A nanobody against citrate lyase acyl carrier protein

The starting design is a 119-residue nanobody modelled against the citrate lyase acyl carrier protein from Synergistales. Structures and binding outcomes alike come from computation here, with nothing measured experimentally.

Target sequence: MIQKRRGQAGSLESCDALVIVELSDDEKGLLLDLDSPSLLSYEEDMKNAVIDTLSSLGVADALVKVQDRGSLDCTLRARVETAVRRALSTQKNGEMR

Starting nanobody: QVQLVESGGGLVQAGGSLRLSCGASGTPVSYLKMGWYRQASGKQRELVASIYAYDYTTYADSVKGRFTISRDNAKNTVYLQMNSLKPEDTAVYYCKAARILGGRKVDYWGQGTQVTVSS

Predicted structure:
């Protein structure tokens, strides 16, 4: 039973981030794809925000894609949490909220 | 250092029930990805159930509707309630925990507990 669960949150608007999370039972750990105009200056801060949020949700295996448009740390964390919650709430075959 | 200890395995007749327990030490279970795996003789280890934040759970299709994973944070313990057991459920059951430390996944396994379901 390897079933991927997917959720997203946020937008590509200024000061926001679009976050897509895919949870799976594949035991491959975290795969993180960050795309941000701030990456050269804030890469580690953004990685830590994502990792801290995933850890607080008991998530250790996920593909996470972040398309950032200048989000604040608290915004990024909120989008990650919402995307995870949406992935967990999927009622099979992609029903989303 | 995280340590996991399973208990509750044993011999049971088909149609019966067992509850497995996984006691954790070293870190609260709420900070860990917790799950149950099983390995039947001669087969690969397979995921049975996982539990996440807000008590979201996932199950292998073969056990859905019969098994329930749950968590008691006060006792730092994760459970697997197994109902309507079938001989095909015979296996060694393992508790597994995982977390991300320093950007790297770290896995922790229990010793395993044998469940044998006789027909």
């Amino acid at each position: 039973m390897i079933q991927k669960r997917r959720g997203q949150a946020g937008s590509l608007e200024s000061c926001d981030a679009l976050v897509i999370v895919e949870l799976s039972d594949d035991e491959k750990g975290l795969l993180l794809d960050l795309d941000s105009p701030s990456l050269l200056s804030y890469e580690e801060d953004m990685k830590n925000a994502v990792i801290d949020t995933l850890s607080s949700l008991g998530v250790a295996d996920a593909l996470v894609k972040v398309q950032d448009r200048g989000s604040l740390d608290c915004t990024l964390r909120a989008r990650v949490e919402t995307a995870v919650r949406r992935a967990l709430s999927t009622q099979k075959n992609g029903e989303m909220r | 250092q995280v340590q996991l200890v399973e208990s509750g395995g044993g011999l049971v007749q088909a149609g019966g029930s067992l509850r497995l327990s996984c006691g954790a030490s070293g870190t609260p279970v709420s900070y860990l990805k917790m799950g149950w795996y099983r390995q039947a003789s001669g087969k690969q280890r397979e995921l049975v159930a996982s539990i996440y934040a807000y008590d979201y759970t996932t199950y292998a299709d073969s056990v859905k509707g019969r098994f329930t994973i749950s968590r008691d944070n006060a006792k730092n313990t994760v459970y697997l309630q197994m109902n309507s057991l079938k001989p095909e459920d015979t296996a060694v059951y393992y508790c597994k925990a995982a977390r991300i430390l320093g950007g790297r996944k770290v896995d922790y396994w229990g010793q395993g507990t044998q469940v044998t379901v006789s027909s």

Residues are numbered sequentially along each chain, without an antibody numbering scheme. The nanobody's CDR2 lies against the target's helices: Ala53 and Tyr54 meet target Leu57, Tyr54 hydrogen-bonds to target Glu81 and Arg85, and Tyr52 and Tyr56 rest on target Leu88. Nearby, the binder's Lys33, Lys96 and Lys105 form salt bridges with an acidic patch made by the target's Glu27 and Asp61. Each variant is compared with the reference, meaning the best design up to that point.

1. A53F is a far poorer predicted binder. In the reference, this CDR2 alanine sits against target Leu57, and their backbones share a hydrogen bond. The phenylalanine variant cannot be placed reliably on the target. Backbones that close probably leave little room for a ring.

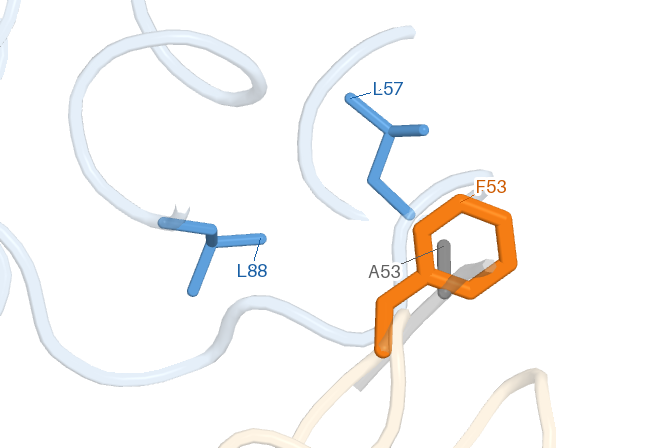
A53F beside target Leu57 and Leu88, with the old side chain gray, the new one orange and target residues blue. Each close-up shows one of several predicted models, with close polar atoms joined by dashes; the text goes by what most predictions agree on, which may be fewer bonds.

2. A98W ranks far lower. The binder's Ala98, in CDR3, only grazes target Ala60, which might suggest a gap to fill. Yet tryptophan leaves the model without a dependable binding arrangement, perhaps because a light contact need not mean spare room.

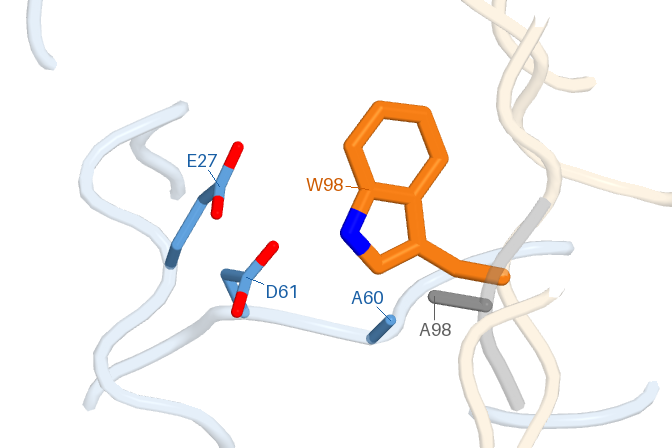
A98W with target Glu27, Ala60 and Asp61.

3. With A98I, predicted affinity falls sharply. Isoleucine offers target Ala60 a greasy side chain much smaller than tryptophan, but again no convincing complex emerges. Even moderate bulk may crowd the interface or disturb CDR3.

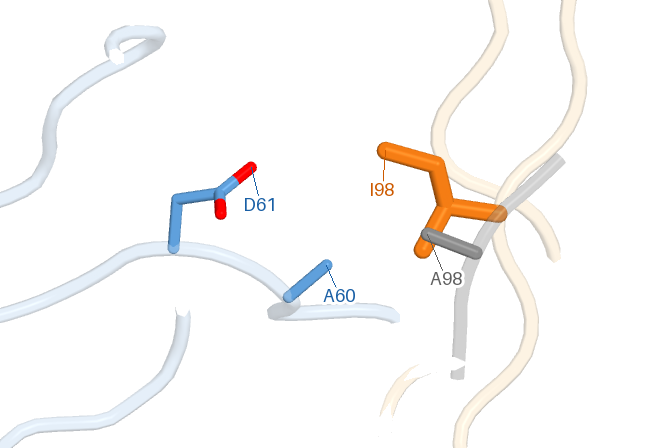
A98I near target Ala60 and Asp61.

4. Y52S ranks far below the reference. The CDR2 tyrosine lays its ring against target Leu88, whereas the serine variant has no reliable placement. Serine keeps a hydroxyl but loses the ring's reach and surface, so covering this exposed leucine likely matters.

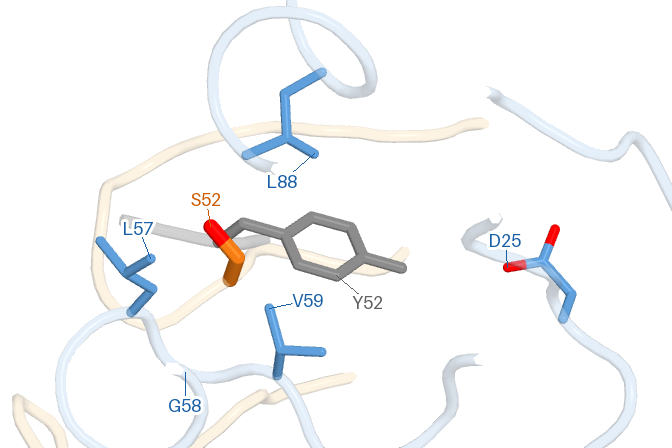
Y52S, overlaid on the earlier design's pose, with target Asp25, Leu57 and Leu88.

5. Y54L makes a much poorer predicted binder. The CDR2 tyrosine contacts target Leu57 and Arg85 and hydrogen-bonds to Glu81 and Arg85. Leucine is hydrophobic too, but has neither a flat ring nor a polar tip, and its complex is too uncertain to show what replaces those contacts.

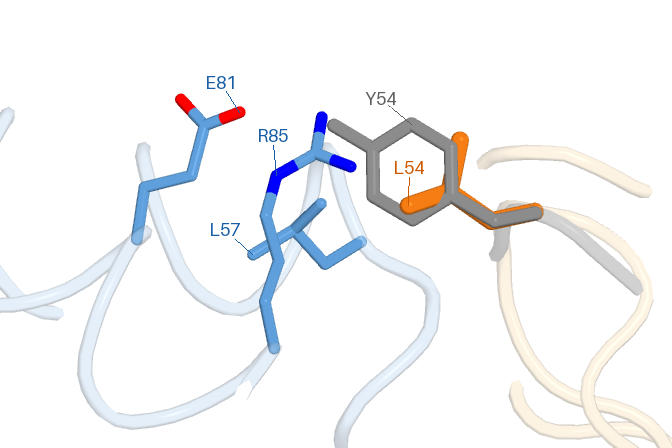
Y54L among target Leu57, Glu81 and Arg85.

6. Y59S leaves predicted affinity about the same. This CDR2 tyrosine merely brushes target Met1, and serine makes no persistent contact. Unlike the ring at binder position 52, this one seems peripheral. The substitution is not kept.

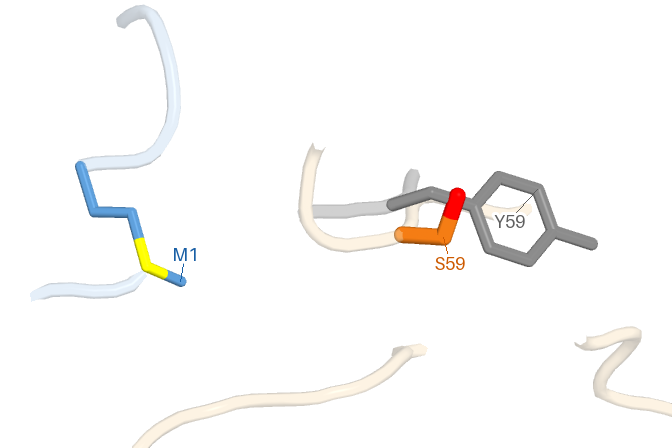
Y59S near target Met1.

7. Y54Q ranks level with the reference. Glutamine keeps a hydrogen bond to target Arg85 but gives up the tyrosine's other contacts. Elsewhere, binder Tyr56 trades its hydrogen bond with target Ser89 for one with Arg5, and binder Tyr52 gains contact with target Gly58. A polar link to Arg85, with these adjustments, may make up for the ring. Tyr54 stays.

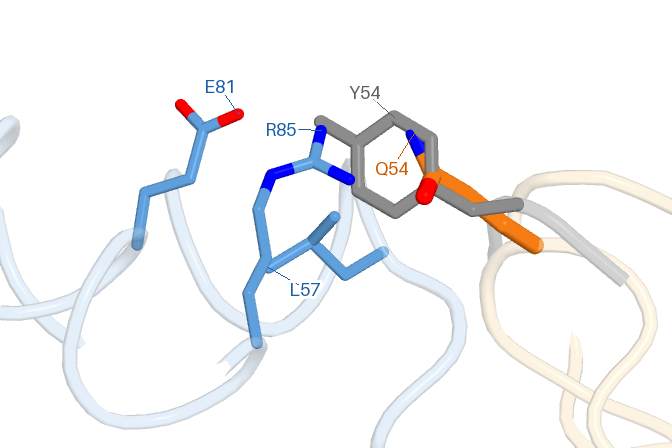
Y54Q with target Leu57, Glu81 and Arg85.

8. For A98T, predicted affinity drops steeply. Threonine is small and partly polar, yet replacing the alanine beside target Ala60 again yields no trustworthy complex. Every replacement here is larger than alanine, which points to limited space, although threonine and isoleucine also branch near the backbone and could strain the loop.

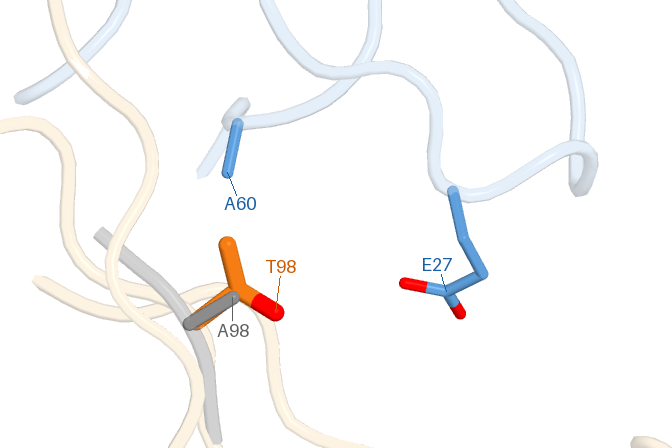
A98T, overlaid on the earlier design's pose, with target Glu27 and Ala60.

9. Y54V ranks much lower. Valine is short and cannot reproduce the tyrosine's hydrogen bonds to target Glu81 and Arg85, and the variant finds no convincing fit. Set beside leucine and glutamine, it suggests that branched aliphatic side chains suit this partly charged helix surface poorly.

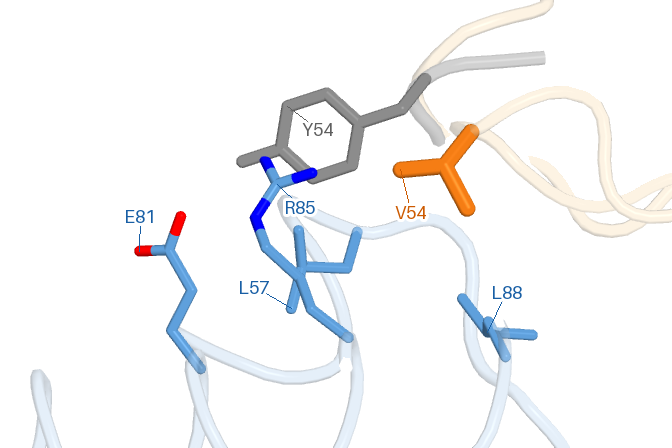
Y54V with target Leu57, Glu81, Arg85 and Leu88.

10. With K105R, predicted affinity rises, and this variant becomes the reference. The CDR3 lysine forms salt bridges with target Glu27 and Asp61 and a hydrogen bond to the Glu27 backbone. Arginine keeps only the Asp61 bridge from these, while lying along Glu27 and Gly29. Its broad, flat guanidinium group may fit this loop surface better.

The changes also spread. Binder Tyr31 meets target Ser56, binder Lys33 gains a backbone hydrogen bond with target Gly58, and binder Tyr52 reaches target Ile2. Meanwhile, binder Tyr54 and Tyr56 let go of target Leu57 and Ser89, respectively. The gain may therefore reflect how the whole interface settles.

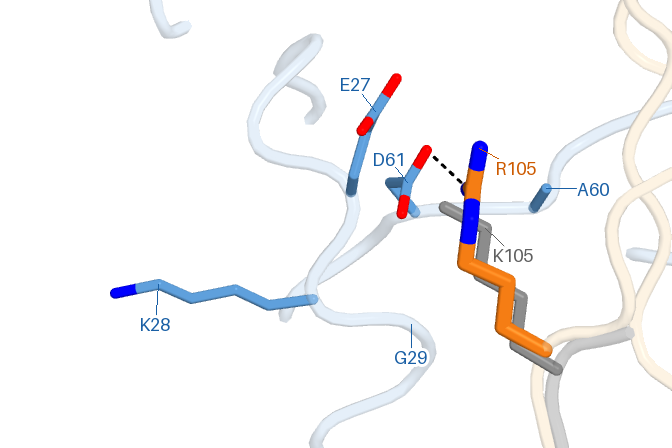
K105R with target Glu27, Gly29, Ala60 and Asp61.

11. Y56D is a far poorer predicted binder. In the new reference, this CDR2 tyrosine hydrogen-bonds to target Arg5 and lies against Arg5, Leu88 and Lys92. Aspartate forms salt bridges with Arg5 and Lys92 and touches Leu88 and Arg97, which looks attractive. However, the binder's new contacts with target Gly58 and Ile2 disappear. Exposed salt bridges may not repay those losses or the cost of stripping water from a charge beside Leu88.

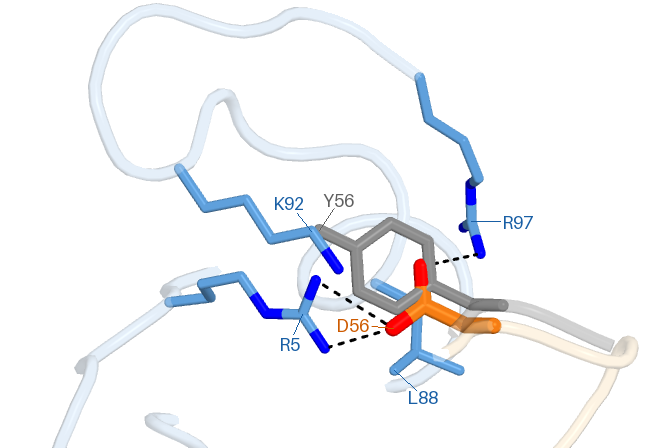
Y56D among target Arg5, Leu88, Lys92 and Arg97.

12. Y54F makes little difference to predicted affinity. Binder Tyr54 now rests on target Arg85 and Leu88 without its original hydrogen bonds, and phenylalanine sits against Leu57, Val84 and Arg85. The hydroxyl appears dispensable when the ring remains. Across the substitutions here, either an aromatic face or a long polar side chain seems able to partner Arg85. The reference is unchanged.

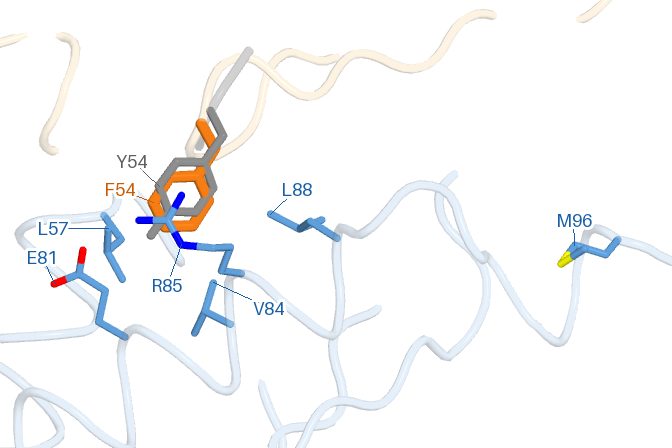
Y54F with target Leu57, Val84, Arg85 and Leu88.

13. L32I ranks far lower. Both isomers of this CDR1 residue only skim target Gly58, so their own contacts do not explain the result. The nanobody shifts, however: its Tyr31 loses target Ser56, and its Lys33 loses Ala60 and the backbone bond to Gly58, while CDR2 gains contacts with target Leu57. Moving the branch closer to the backbone may reshape CDR1 and displace these neighbours.

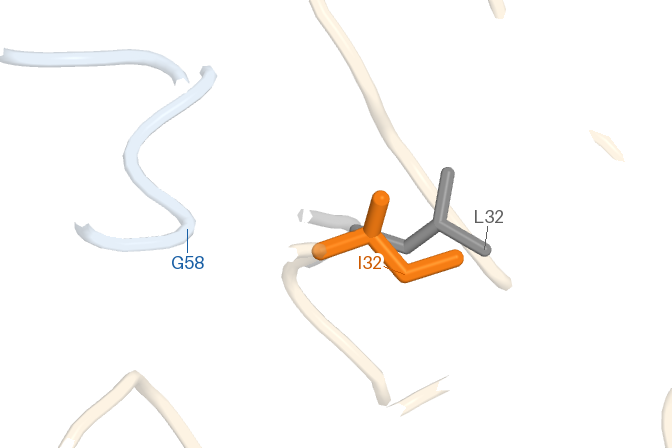
L32I beside target Gly58.

14. Under Y56A, predicted affinity holds roughly steady. Alanine still touches target Leu88 but gives up Arg5 and Lys92. The binder's Thr57 and Thr58 take over hydrogen bonding to Arg5, and its Ser50 bonds to target Asp25, though contacts with target Met1 and Ile2 are lost. Since the ring can be spared, aspartate's poor showing more likely comes from its charge than from its size. The reference keeps tyrosine.

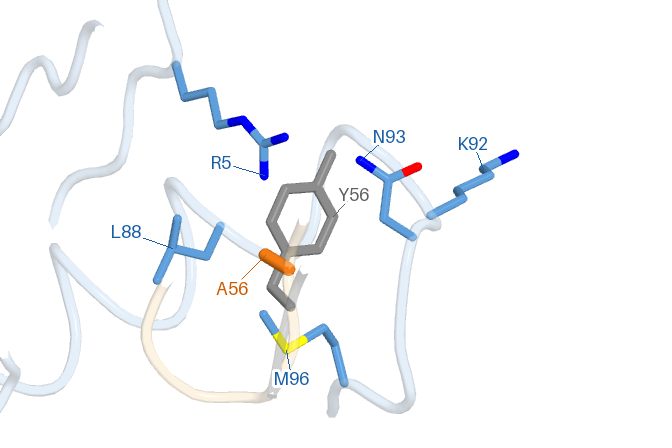
Y56A with target Arg5, Leu88 and Lys92.

15. R105N sends predicted affinity sharply down. The binder's arginine spans target Glu27 and Gly29 and pairs with Asp61, whereas the asparagine variant has no dependable placement. Asparagine is short and neutral, so polarity alone seems insufficient at this acidic patch.

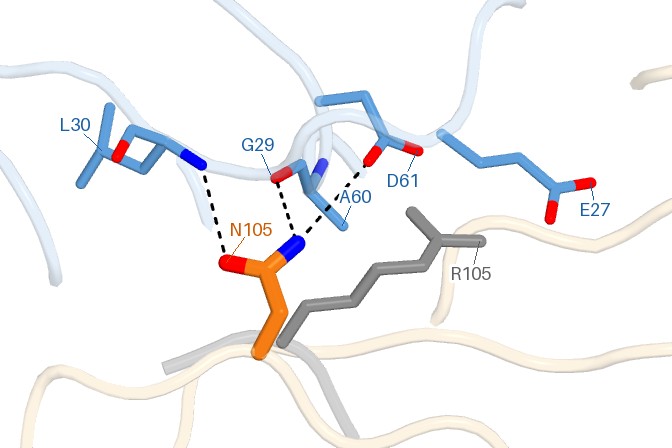
R105N with target Glu27, Gly29, Ala60 and Asp61.

16. Y31H is a better predicted binder and becomes the reference, retaining K105R. At this CDR1 position, tyrosine and histidine both rest against target Ser56. The smaller, polar ring may sit more comfortably by that helix residue, but the contacts do not reveal why it helps.

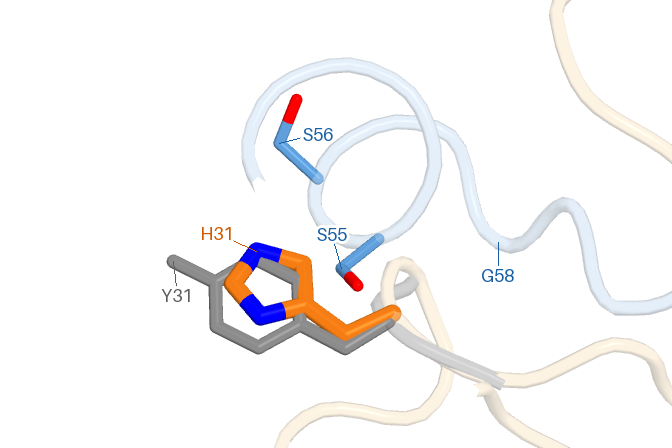
Y31H near target Ser55, Ser56 and Gly58.

17. R105V ranks far below the reference. Valine touches target Gly29, Leu30, Ala60 and Asp61, but cannot keep arginine's salt bridge to Asp61. The nanobody moves, and its Lys33 loses a salt bridge with target Asp25. Together with asparagine, this suggests that the position needs a long, positive side chain, for which nonpolar contact is no substitute.

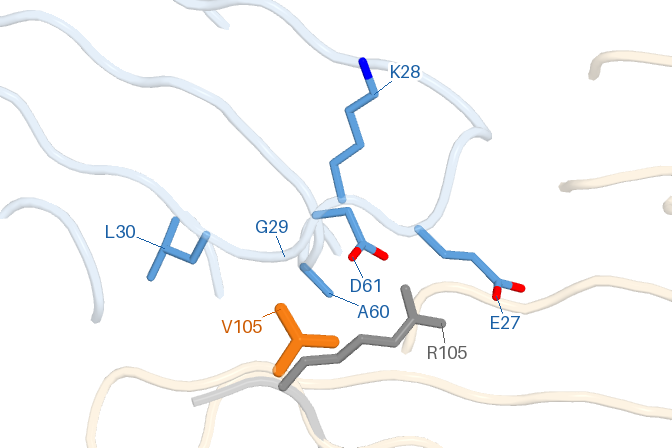
R105V with target Glu27, Gly29, Leu30, Ala60 and Asp61.

The best design overall carries Y31H and K105R. It is a far better predicted binder than the start, and its interface is modelled with confidence.

Final nanobody: QVQLVESGGGLVQAGGSLRLSCGASGTPVSHLKMGWYRQASGKQRELVASIYAYDYTTYADSVKGRFTISRDNAKNTVYLQMNSLKPEDTAVYYCKAARILGGRRVDYWGQGTQVTVSS

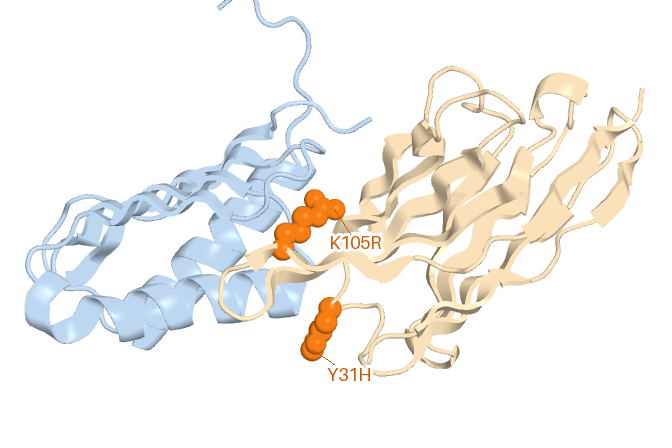
The whole final complex, with the target pale blue, the binder pale orange and the side chains changed by Y31H and K105R as orange spheres.

For this target, the predictions favor positive charge facing its acidic loops. Binder position 105 does best with arginine, paired with target Asp61. Binder Lys33 bridges target Asp25 and Asp61, and binder Lys96 bridges target Glu27, although neither lysine is tested by substitution.

Along the target's helices, the predictions favor tyrosine at binder position 52 to cover Leu88, and tyrosine, phenylalanine or glutamine at 54 to engage Arg85. Histidine is preferred to tyrosine at binder position 31, beside target Ser56. The binder's tyrosines at 56 and 59 are more negotiable, tolerating alanine and serine respectively.

The predictions also favor keeping the binder's Ala53 and Ala98 small and leaving its Leu32 alone. They argue against serine at 52, branched aliphatic residues at 54, aspartate at 56 and short neutral residues at 105, even where a substitution offers appealing new contacts.